# Designing a nanobody against the transcriptional activator FtrA

Target, FtrA from Pseudomonadota (possibly a single domain): MNWASSHLQEALTVEQLADKALMSRRSFTRRFQQVTGTTFTQWLLNQRLSVAQRFLEKTDQPVERIAQESGFGSALSMRRHFQQQFKTSPSLYRREFKTLGE

Starting nanobody: DVQLVESGGGLVQPGGSLRLSCAASGRTSDVNAMGWFRQAPGKEREFIGAIWLATGRTYYAVSEKGRFTISRDNSKNTLYLQMNSLRPEDTAVYYCAAGENVRALRRGSPENYWGQGTLVTVSS

A model of the two together, with the target as the first chain:
Amino acid sequence: MNWASSHLQEALTVEQLADKALMSRRSFTRRFQQVTGTTFTQWLLNQRLSVAQRFLEKTDQPVERIAQESGFGSALSMRRHFQQQFKTSPSLYRREFKTLGE
Amino acid sequence: DVQLVESGGGLVQPGGSLRLSCAASGRTSDVNAMGWFRQAPGKEREFIGAIWLATGRTYYAVSEKGRFTISRDNSKNTLYLQMNSLRPEDTAVYYCAAGENVRALRRGSPENYWGQGTLVTVSS
Repeated sequence: MNWASSHLQEALTVEQLADKALMSRRSFTRRFQQVTGTTFTQWLLNQRLSVAQRFLEKTDQPVERIAQESGFGSALSMRRHFQQQFKTSPSLYRREFKTLGE
Repeated sequence: DVQLVESGGGLVQPGGSLRLSCAASGRTSDVNAMGWFRQAPGKEREFIGAIWLATGRTYYAVSEKGRFTISRDNSKNTLYLQMNSLRPEDTAVYYCAAGENVRALRRGSPENYWGQGTLVTVSS
């Protein structure tokens, strides 16, 4: 019934997770919503944003590199989603965090 | 609008621990971060730390030095502040805040929501 594993960070496709849980794609999507309260698409976006936050905090990599490493594919896409979710740019986020972390 | 209610304050001896809670209710669609502040008698309000609601990442003021931990319940609109190794200097009214982003919280933006505060007294 509940197939979820809290450490499935390596391969995050609906088919792979549904197969792990021995469920159809449709049943998995419905159960995912019931358990997590969000869609798989929104959940994956939040995971990518969390990875991006970590890279911005822990490294000096340019935003373009972070976008690729976090799964956004482009800096434009990362900036758009980051702004929508956090109401700030990746660059301002990094600056603010570095100031706090001195 | 968003309503914030702090609880868990009280009198505690130096070296003790205390956990504060902040229950959030109402419309939270424009709230992306929550945090904790404190104001000691005769001093300016001081930022303690904040958490991003979507990702759970936390940030702390440098002066905190690892004694305080911010967390929240994933299934509830409740924010926590765990305070350890308390000192008399930690005596203050502790406030919960909610806002658009961590920067807005730190700057005290007028768009932020604030609780009424809970008093923590650290004294022998």

The site is a mostly helical surface of FtrA. The nanobody's CDR2 loop meets the target's aromatic Phe86, Tyr93 and Phe97 and a polar stretch containing Gln53, Arg54 and Glu57, while CDR3 reaches Lys87 and Glu96. Residues are numbered sequentially along each chain, without an antibody scheme.

All structures and binding effects here are computed, and only experiments could confirm them. Each round modifies the baseline, meaning the best design so far, and is compared with it.

## 1. W52F and E100H

Binder Trp52, in CDR2, rests on target Phe86 and Tyr93, and binder Glu100, in CDR3, lies against target Lys87. Here W52F and E100H are examined together, and predicted binding is diminished.

No reliable pose emerges. The smaller ring, the lost negative charge or both could be responsible. The starting design remains the baseline.

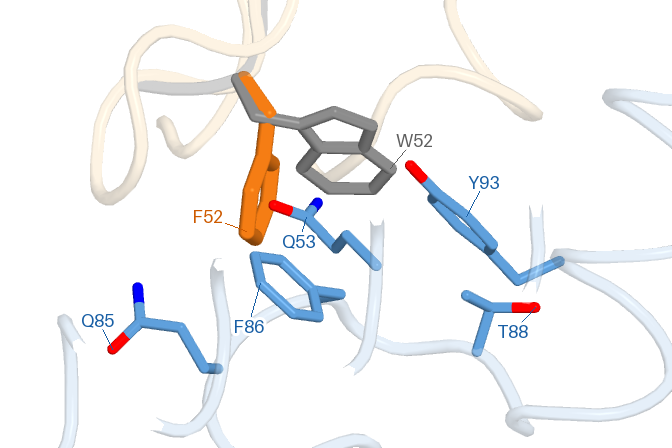
W52F overlaid on the earlier pose near target Phe86 and Tyr93, with the old side chain gray, the new one orange and target residues blue. Dashes in these pictures mark polar contacts in a single prediction; the text follows the consensus of the predictions, so the two can differ.

## 2. R103I

In CDR3, Arg103 touches only target Glu96, without forming a salt bridge. R103I pushes predicted binding sharply upward.

Ile103 keeps that contact and adds target Thr88 and Phe97, while binder Asn101 gains a hydrogen bond to the backbone of target Phe86. A branched hydrocarbon probably fits this partly nonpolar patch better than a flexible, charged chain. R103I joins the baseline.

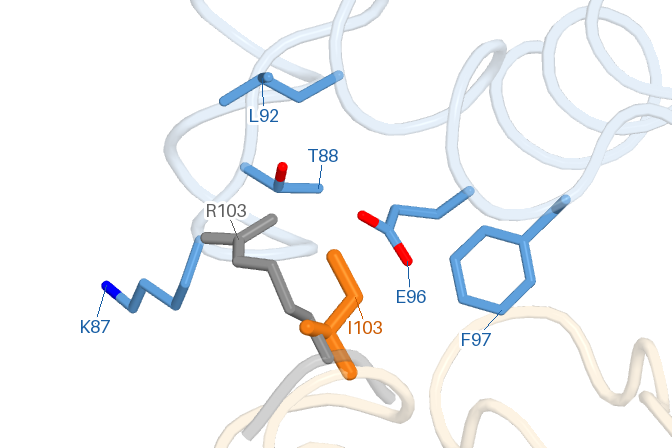
R103I beside target Thr88, Glu96 and Phe97.

## 3. A54S and N101S

Ala54 in CDR2 touches target Gln85 and hydrogen-bonds through its backbone to target Asn46. Asn101 in CDR3 bonds to the target backbone at Phe86 and Lys87. Introducing A54S and N101S greatly lowers the binder's predicted affinity.

The variant cannot be placed with confidence. Ser101 may be too short to reach the target backbone, although the added hydroxyl at position 54 could also matter. Neither change is kept.

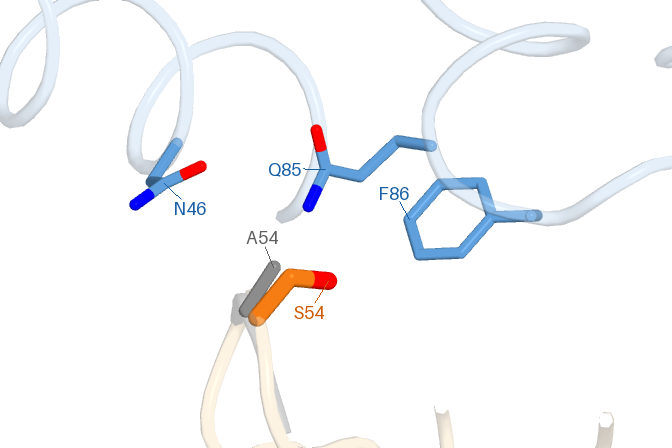
A54S with target Asn46, Gln85 and Phe86.

## 4. R57Y and R106Q

Arg57 in CDR2 lies along target Ser50, Gln53 and Arg54 and forms a salt bridge with Glu57. Arg106 in CDR3 forms another with target Glu96. The R57Y/R106Q variant, modelled with the target, is seemingly a much weaker binder.

Its pose is uncertain. Removing two positive partners for the target's glutamates is a plausible cause, but their shares cannot be separated. The baseline stands.

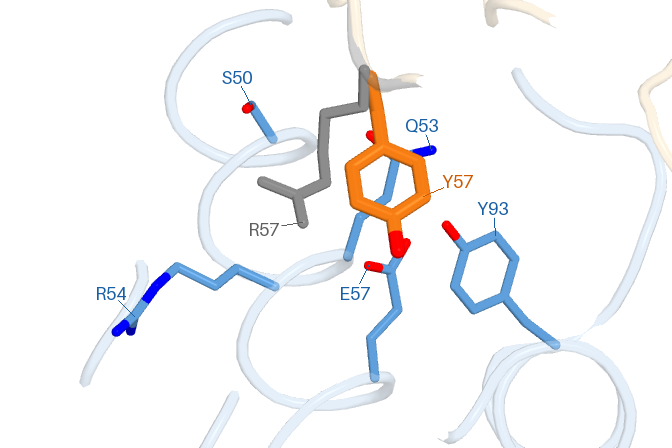
R57Y overlaid on the earlier pose near target Gln53, Arg54 and Glu57.

## 5. E100H

Here E100H is examined alone, replacing the binder glutamate that lies against target Lys87. Computed binding is diminished.

His100 only grazes the lysine, and a mostly neutral ring is probably a poorer partner for it than a carboxylate. This may account for some of the loss in round 1. Glu100 stays.

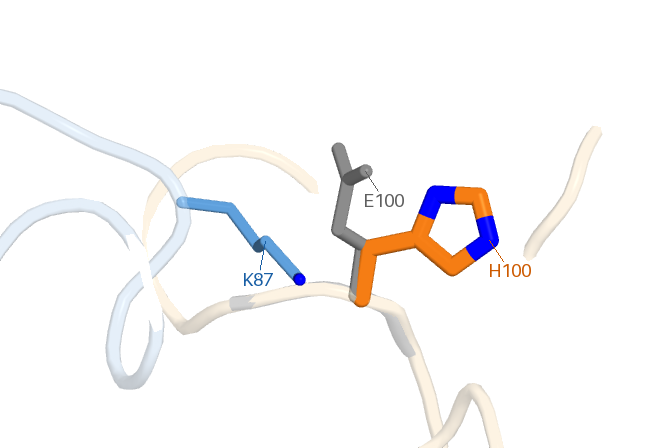
E100H next to target Lys87.

## 6. A54Q

Binder Ala54 sets a small side chain against target Gln85, with its backbone bonded to target Asn46. A54Q pushes predicted binding steeply downward.

Gln54 retains both interactions and even adds a hydrogen bond to Gln85, so the contacts do not explain the loss. Confining and desolvating a longer polar chain may cost more than the bond returns. Ala54 is retained.

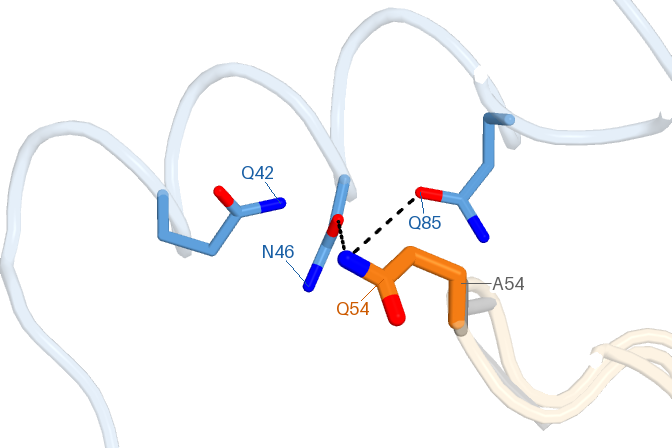
A54Q among target Gln42, Asn46 and Gln85.

## 7. N32I and R57H

Asn32 in CDR1 only brushes target Gln85 and Lys87, while binder Arg57 pairs with target Glu57. Introducing N32I and R57H lowers the expected affinity.

Ile32 reaches target Phe86, and His57 replaces the salt bridge with a hydrogen bond. Binder Thr55 trades packing against target Leu49 and Gln53 for Asn46, binder Glu100 leaves Lys87, and binder Tyr59 gains contacts with Glu57 and the Phe97 backbone. The lost charge pair may outweigh the gains, though neither change is isolated. Both are dropped.

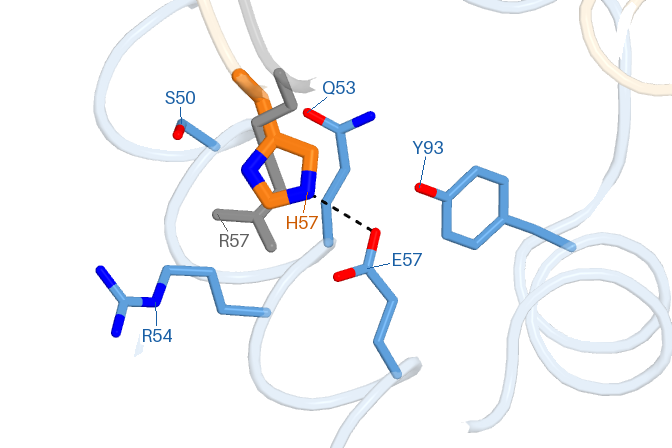
R57H with target Gln53, Arg54 and Glu57.

## 8. Y59W and N101W

Tyr59 in CDR2 leans on target Phe97, and binder Asn101 bonds to the target backbone at Phe86 and Lys87. In the model, the Y59W/N101W variant appears to be a far weaker binder.

No dependable pose is found. Trp101 lacks the amide suited to those backbone bonds, and either bulky indole could crowd the interface. The baseline is unchanged.

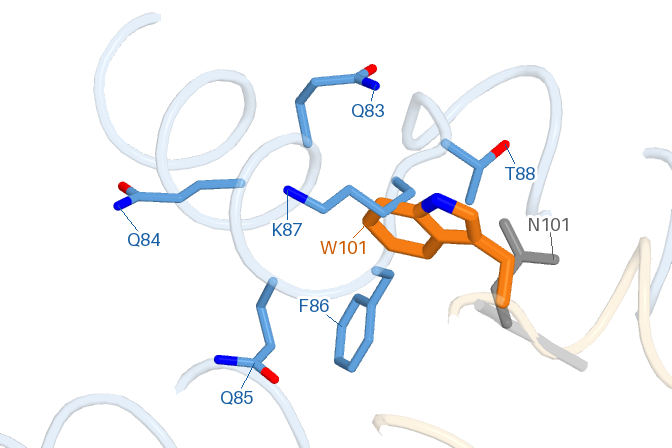
N101W overlaid on the earlier pose near target Gln85, Phe86 and Lys87.

## 9. R57K

Binder Arg57 spans target Ser50, Gln53 and Arg54 while pairing with Glu57. Here the charge-preserving R57K is examined, and predicted binding is diminished.

Lys57 keeps the salt bridge and the Gln53 contact but loses Ser50 and Arg54. This suggests that arginine's broad guanidinium group supplies useful packing as well as charge. Arg57 stays.

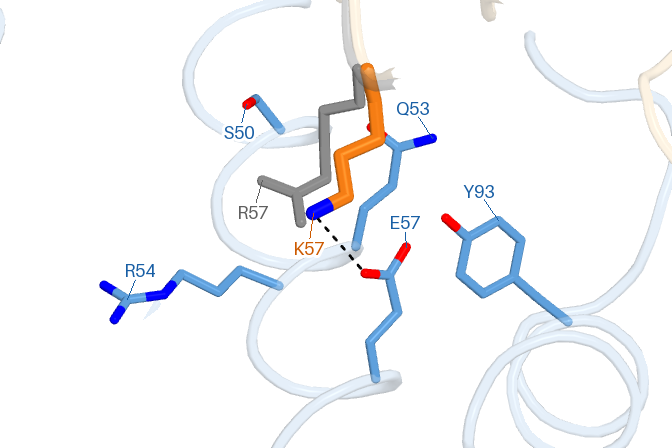
R57K beside target Ser50, Gln53, Arg54 and Glu57.

## 10. W52Y

In this baseline, binder Trp52 sits against target Phe86, Tyr93 and Phe97. W52Y pushes computed binding far downward.

Tyr52 holds the first two rings but loses Phe97, as do binder Val102 and Ile103. New hydrogen bonds from binder Tyr59 to target Glu57 and Tyr93 do not compensate. The hydroxyl of Tyr52 may be poorly accommodated in the aromatic cluster, disturbing nearby packing. The change is dropped.

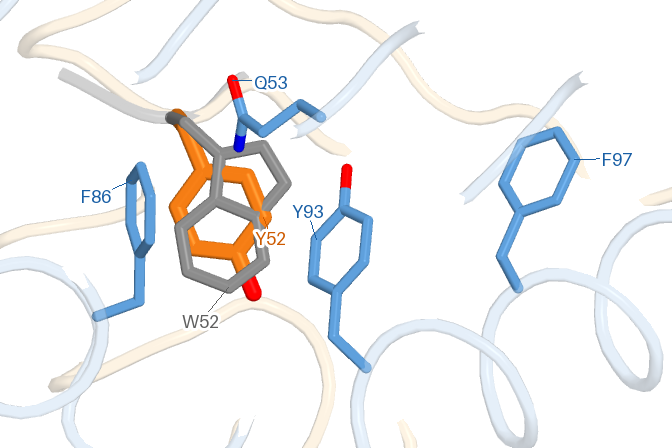
W52Y among target Phe86, Tyr93 and Phe97.

## 11. N32F and N101G

Binder Asn32 skims target Gln85 and Lys87, and binder Asn101 bonds to the neighbouring target backbone. Introducing N32F and N101G strongly lowers the predicted affinity.

The model settles on no clear arrangement. Glycine removes the bonding side chain and may loosen CDR3, though the bulk of Phe32 could also contribute. Both asparagines remain.

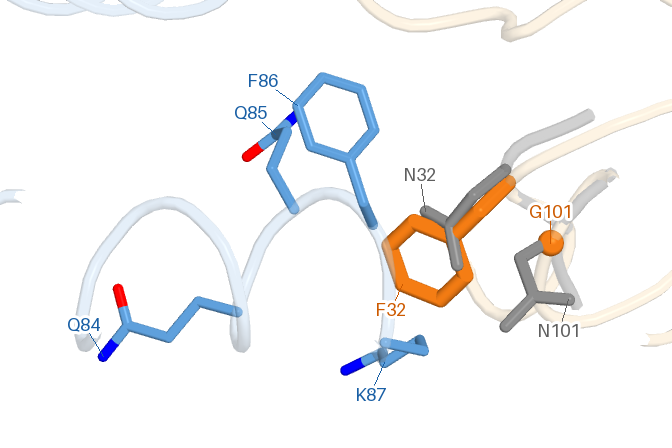
N32F and N101G near target Gln85, Phe86 and Lys87.

## 12. Y59D

Binder Tyr59 rests against target Phe97. The Y59D variant, modelled with the target, is seemingly a much weaker binder.

Its contacts cannot be assigned reliably. Aspartate probably fails to replace the ring's packing, and its negative charge may be unwelcome near target Glu57. Tyr59 is kept.

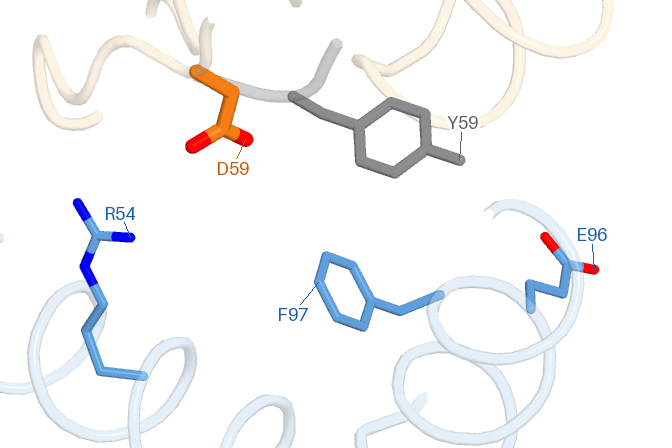
Y59D with target Arg54, Glu96 and Phe97.

## 13. V31T and W52F

Val31 in CDR1 has no lasting contact with the target, whereas binder Trp52 meets target Phe86, Tyr93 and Phe97. Here V31T and W52F are examined together, and predicted binding is enhanced.

Thr31 likewise makes no steady contact, while Phe52 keeps all three rings and adds target Gln53. On the binder, Asn32 gains a hydrogen bond to the target's Gln85 backbone, Tyr59 reaches target Thr99, and Glu100 forms a salt bridge with target Lys87. Binder Thr55 gives up packing on Gln53 and Phe86, and binder Asn101 loses its Phe86 bond.

A compact, nonpolar ring may let the loops settle differently, but Thr31 could also influence their shape. In round 1, W52F came with the unfavourable E100H and without Ile103, which may explain the contrast. Both changes join the baseline.

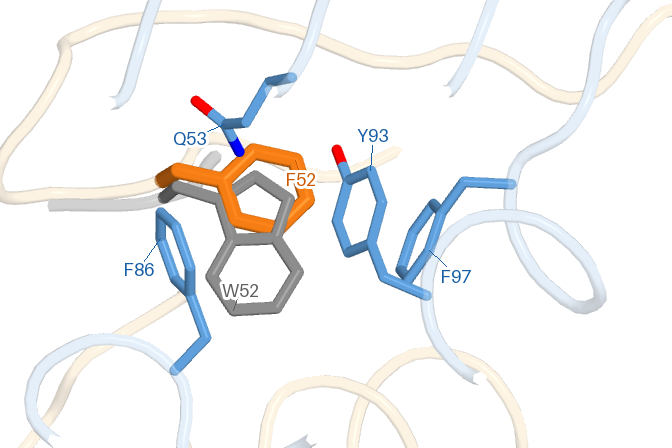
W52F with target Gln53, Phe86, Tyr93 and Phe97.

## 14. R107G

Arg107 in CDR3 lies against target Glu96 and forms a salt bridge with it. R107G pushes expected binding sharply downward.

No trustworthy pose results. The missing charge pair is a likely cause, perhaps compounded by a more flexible loop. Arg107 stays.

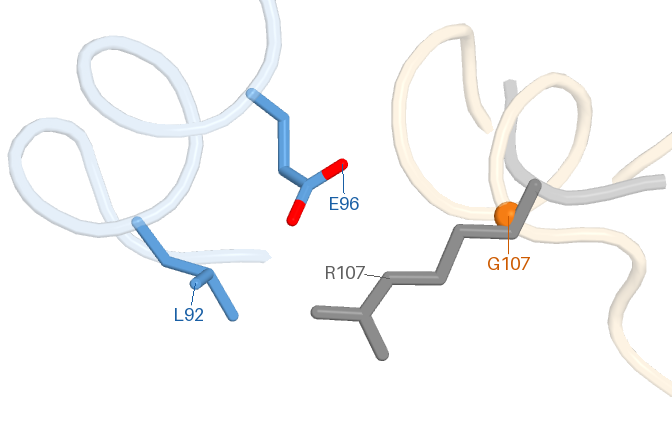
R107G overlaid on the earlier pose near target Leu92 and Glu96.

## 15. F52M and R57N

Binder Phe52 contacts the target's aromatic cluster and Gln53. Binder Arg57 pairs with target Glu57, though it also sits near the like charge of target Arg54. Introducing F52M and R57N greatly lowers the computed affinity.

The bound geometry is unresolved. Any relief from repulsion seems to be outweighed by losing the ring, the salt bridge or both. Neither change is carried forward.

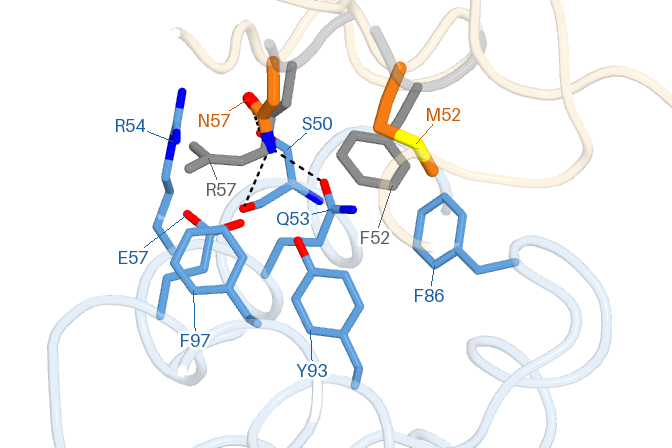
F52M and R57N near target Arg54, Glu57, Phe86 and Tyr93.

## 16. R57D and E100Y

Binder Arg57 and Glu100 form salt bridges with target Glu57 and Lys87, respectively. As modelled, the R57D/E100Y variant looks like a far weaker binder.

It has no well-defined pose. Asp57 might attract target Arg54, but it could also repel Glu57, and Tyr100 offers the lysine no opposite charge. Either change may contribute, and the baseline stands.

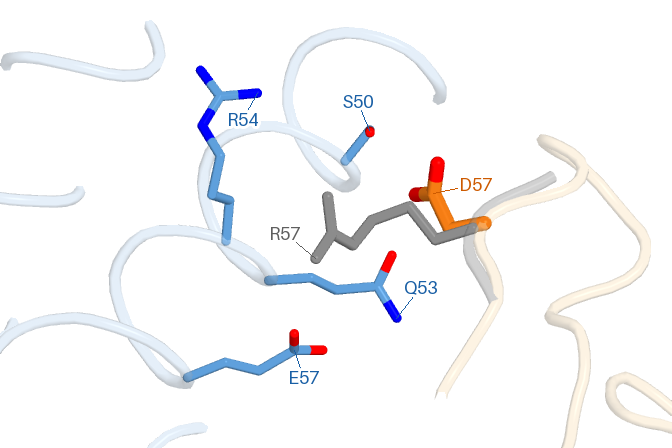
R57D overlaid on the earlier pose near target Arg54 and Glu57.

## 17. Y59F

Binder Tyr59 now touches target Phe97 and Thr99. Here Y59F, which removes only the hydroxyl, is examined. Predicted binding is essentially unaffected.

Phe59 keeps Phe97 but loses Thr99, and binder Phe52 loses target Gln53. Taken with Y59D, this suggests that the ring matters more than its hydroxyl. The baseline keeps Tyr59.

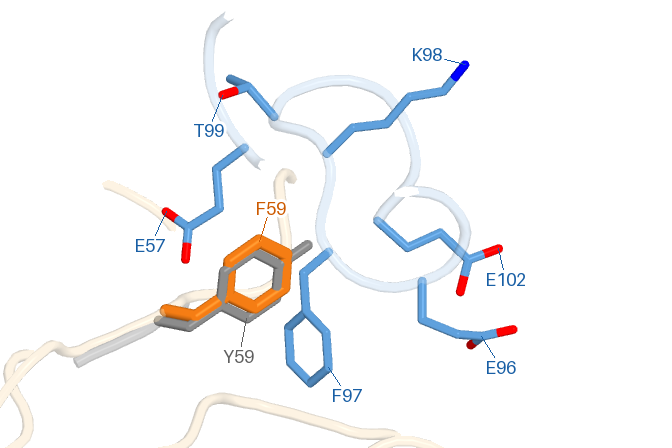
Y59F beside target Glu57, Phe97 and Thr99.

## Final design and what the target favours

The best design carries V31T, W52F and R103I, and is predicted to bind far better than the start, with a confidently modelled interface.

Final sequence: DVQLVESGGGLVQPGGSLRLSCAASGRTSDTNAMGWFRQAPGKEREFIGAIFLATGRTYYAVSEKGRFTISRDNSKNTLYLQMNSLRPEDTAVYYCAAGENVIALRRGSPENYWGQGTLVTVSS

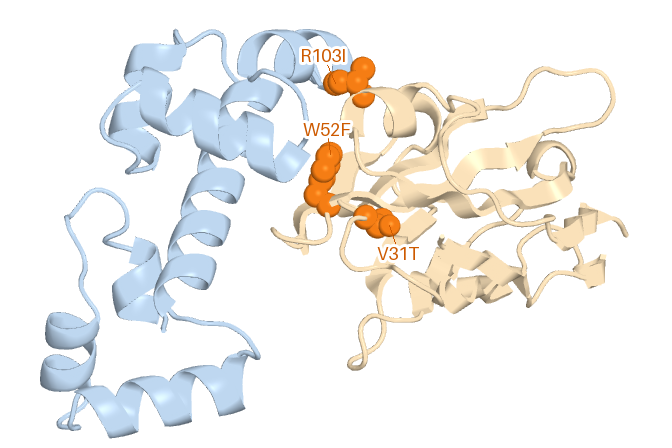
The final complex, with the target pale blue, the binder pale orange and the V31T, W52F and R103I side chains as orange spheres.

The predictions favour nonpolar packing on target Phe86, Tyr93 and Phe97, supplied by binder Phe52, Val102, Ile103 and a tyrosine or phenylalanine at position 59. Isoleucine at 103 is the only improvement traced to a single change, since phenylalanine at 52 helps as part of a pair with Thr31.

Around that core, they favour complementary charges: binder Arg57 for target Glu57, binder Glu100 for target Lys87, and binder Arg107 for target Glu96. Binder Ala54 and Thr55 fit against the target helices, Arg106 rests on target Phe97, and Asn32 and Asn101 bond to the target backbone, though neither asparagine is tested alone.

The changes to avoid, by these predictions, are tyrosine at binder position 52, glutamine at 54, aspartate at 59 and removal of the paired charges. Even lysine falls short of arginine at 57, so matching a charge or adding a hydrogen bond is not enough unless the side chain also fits.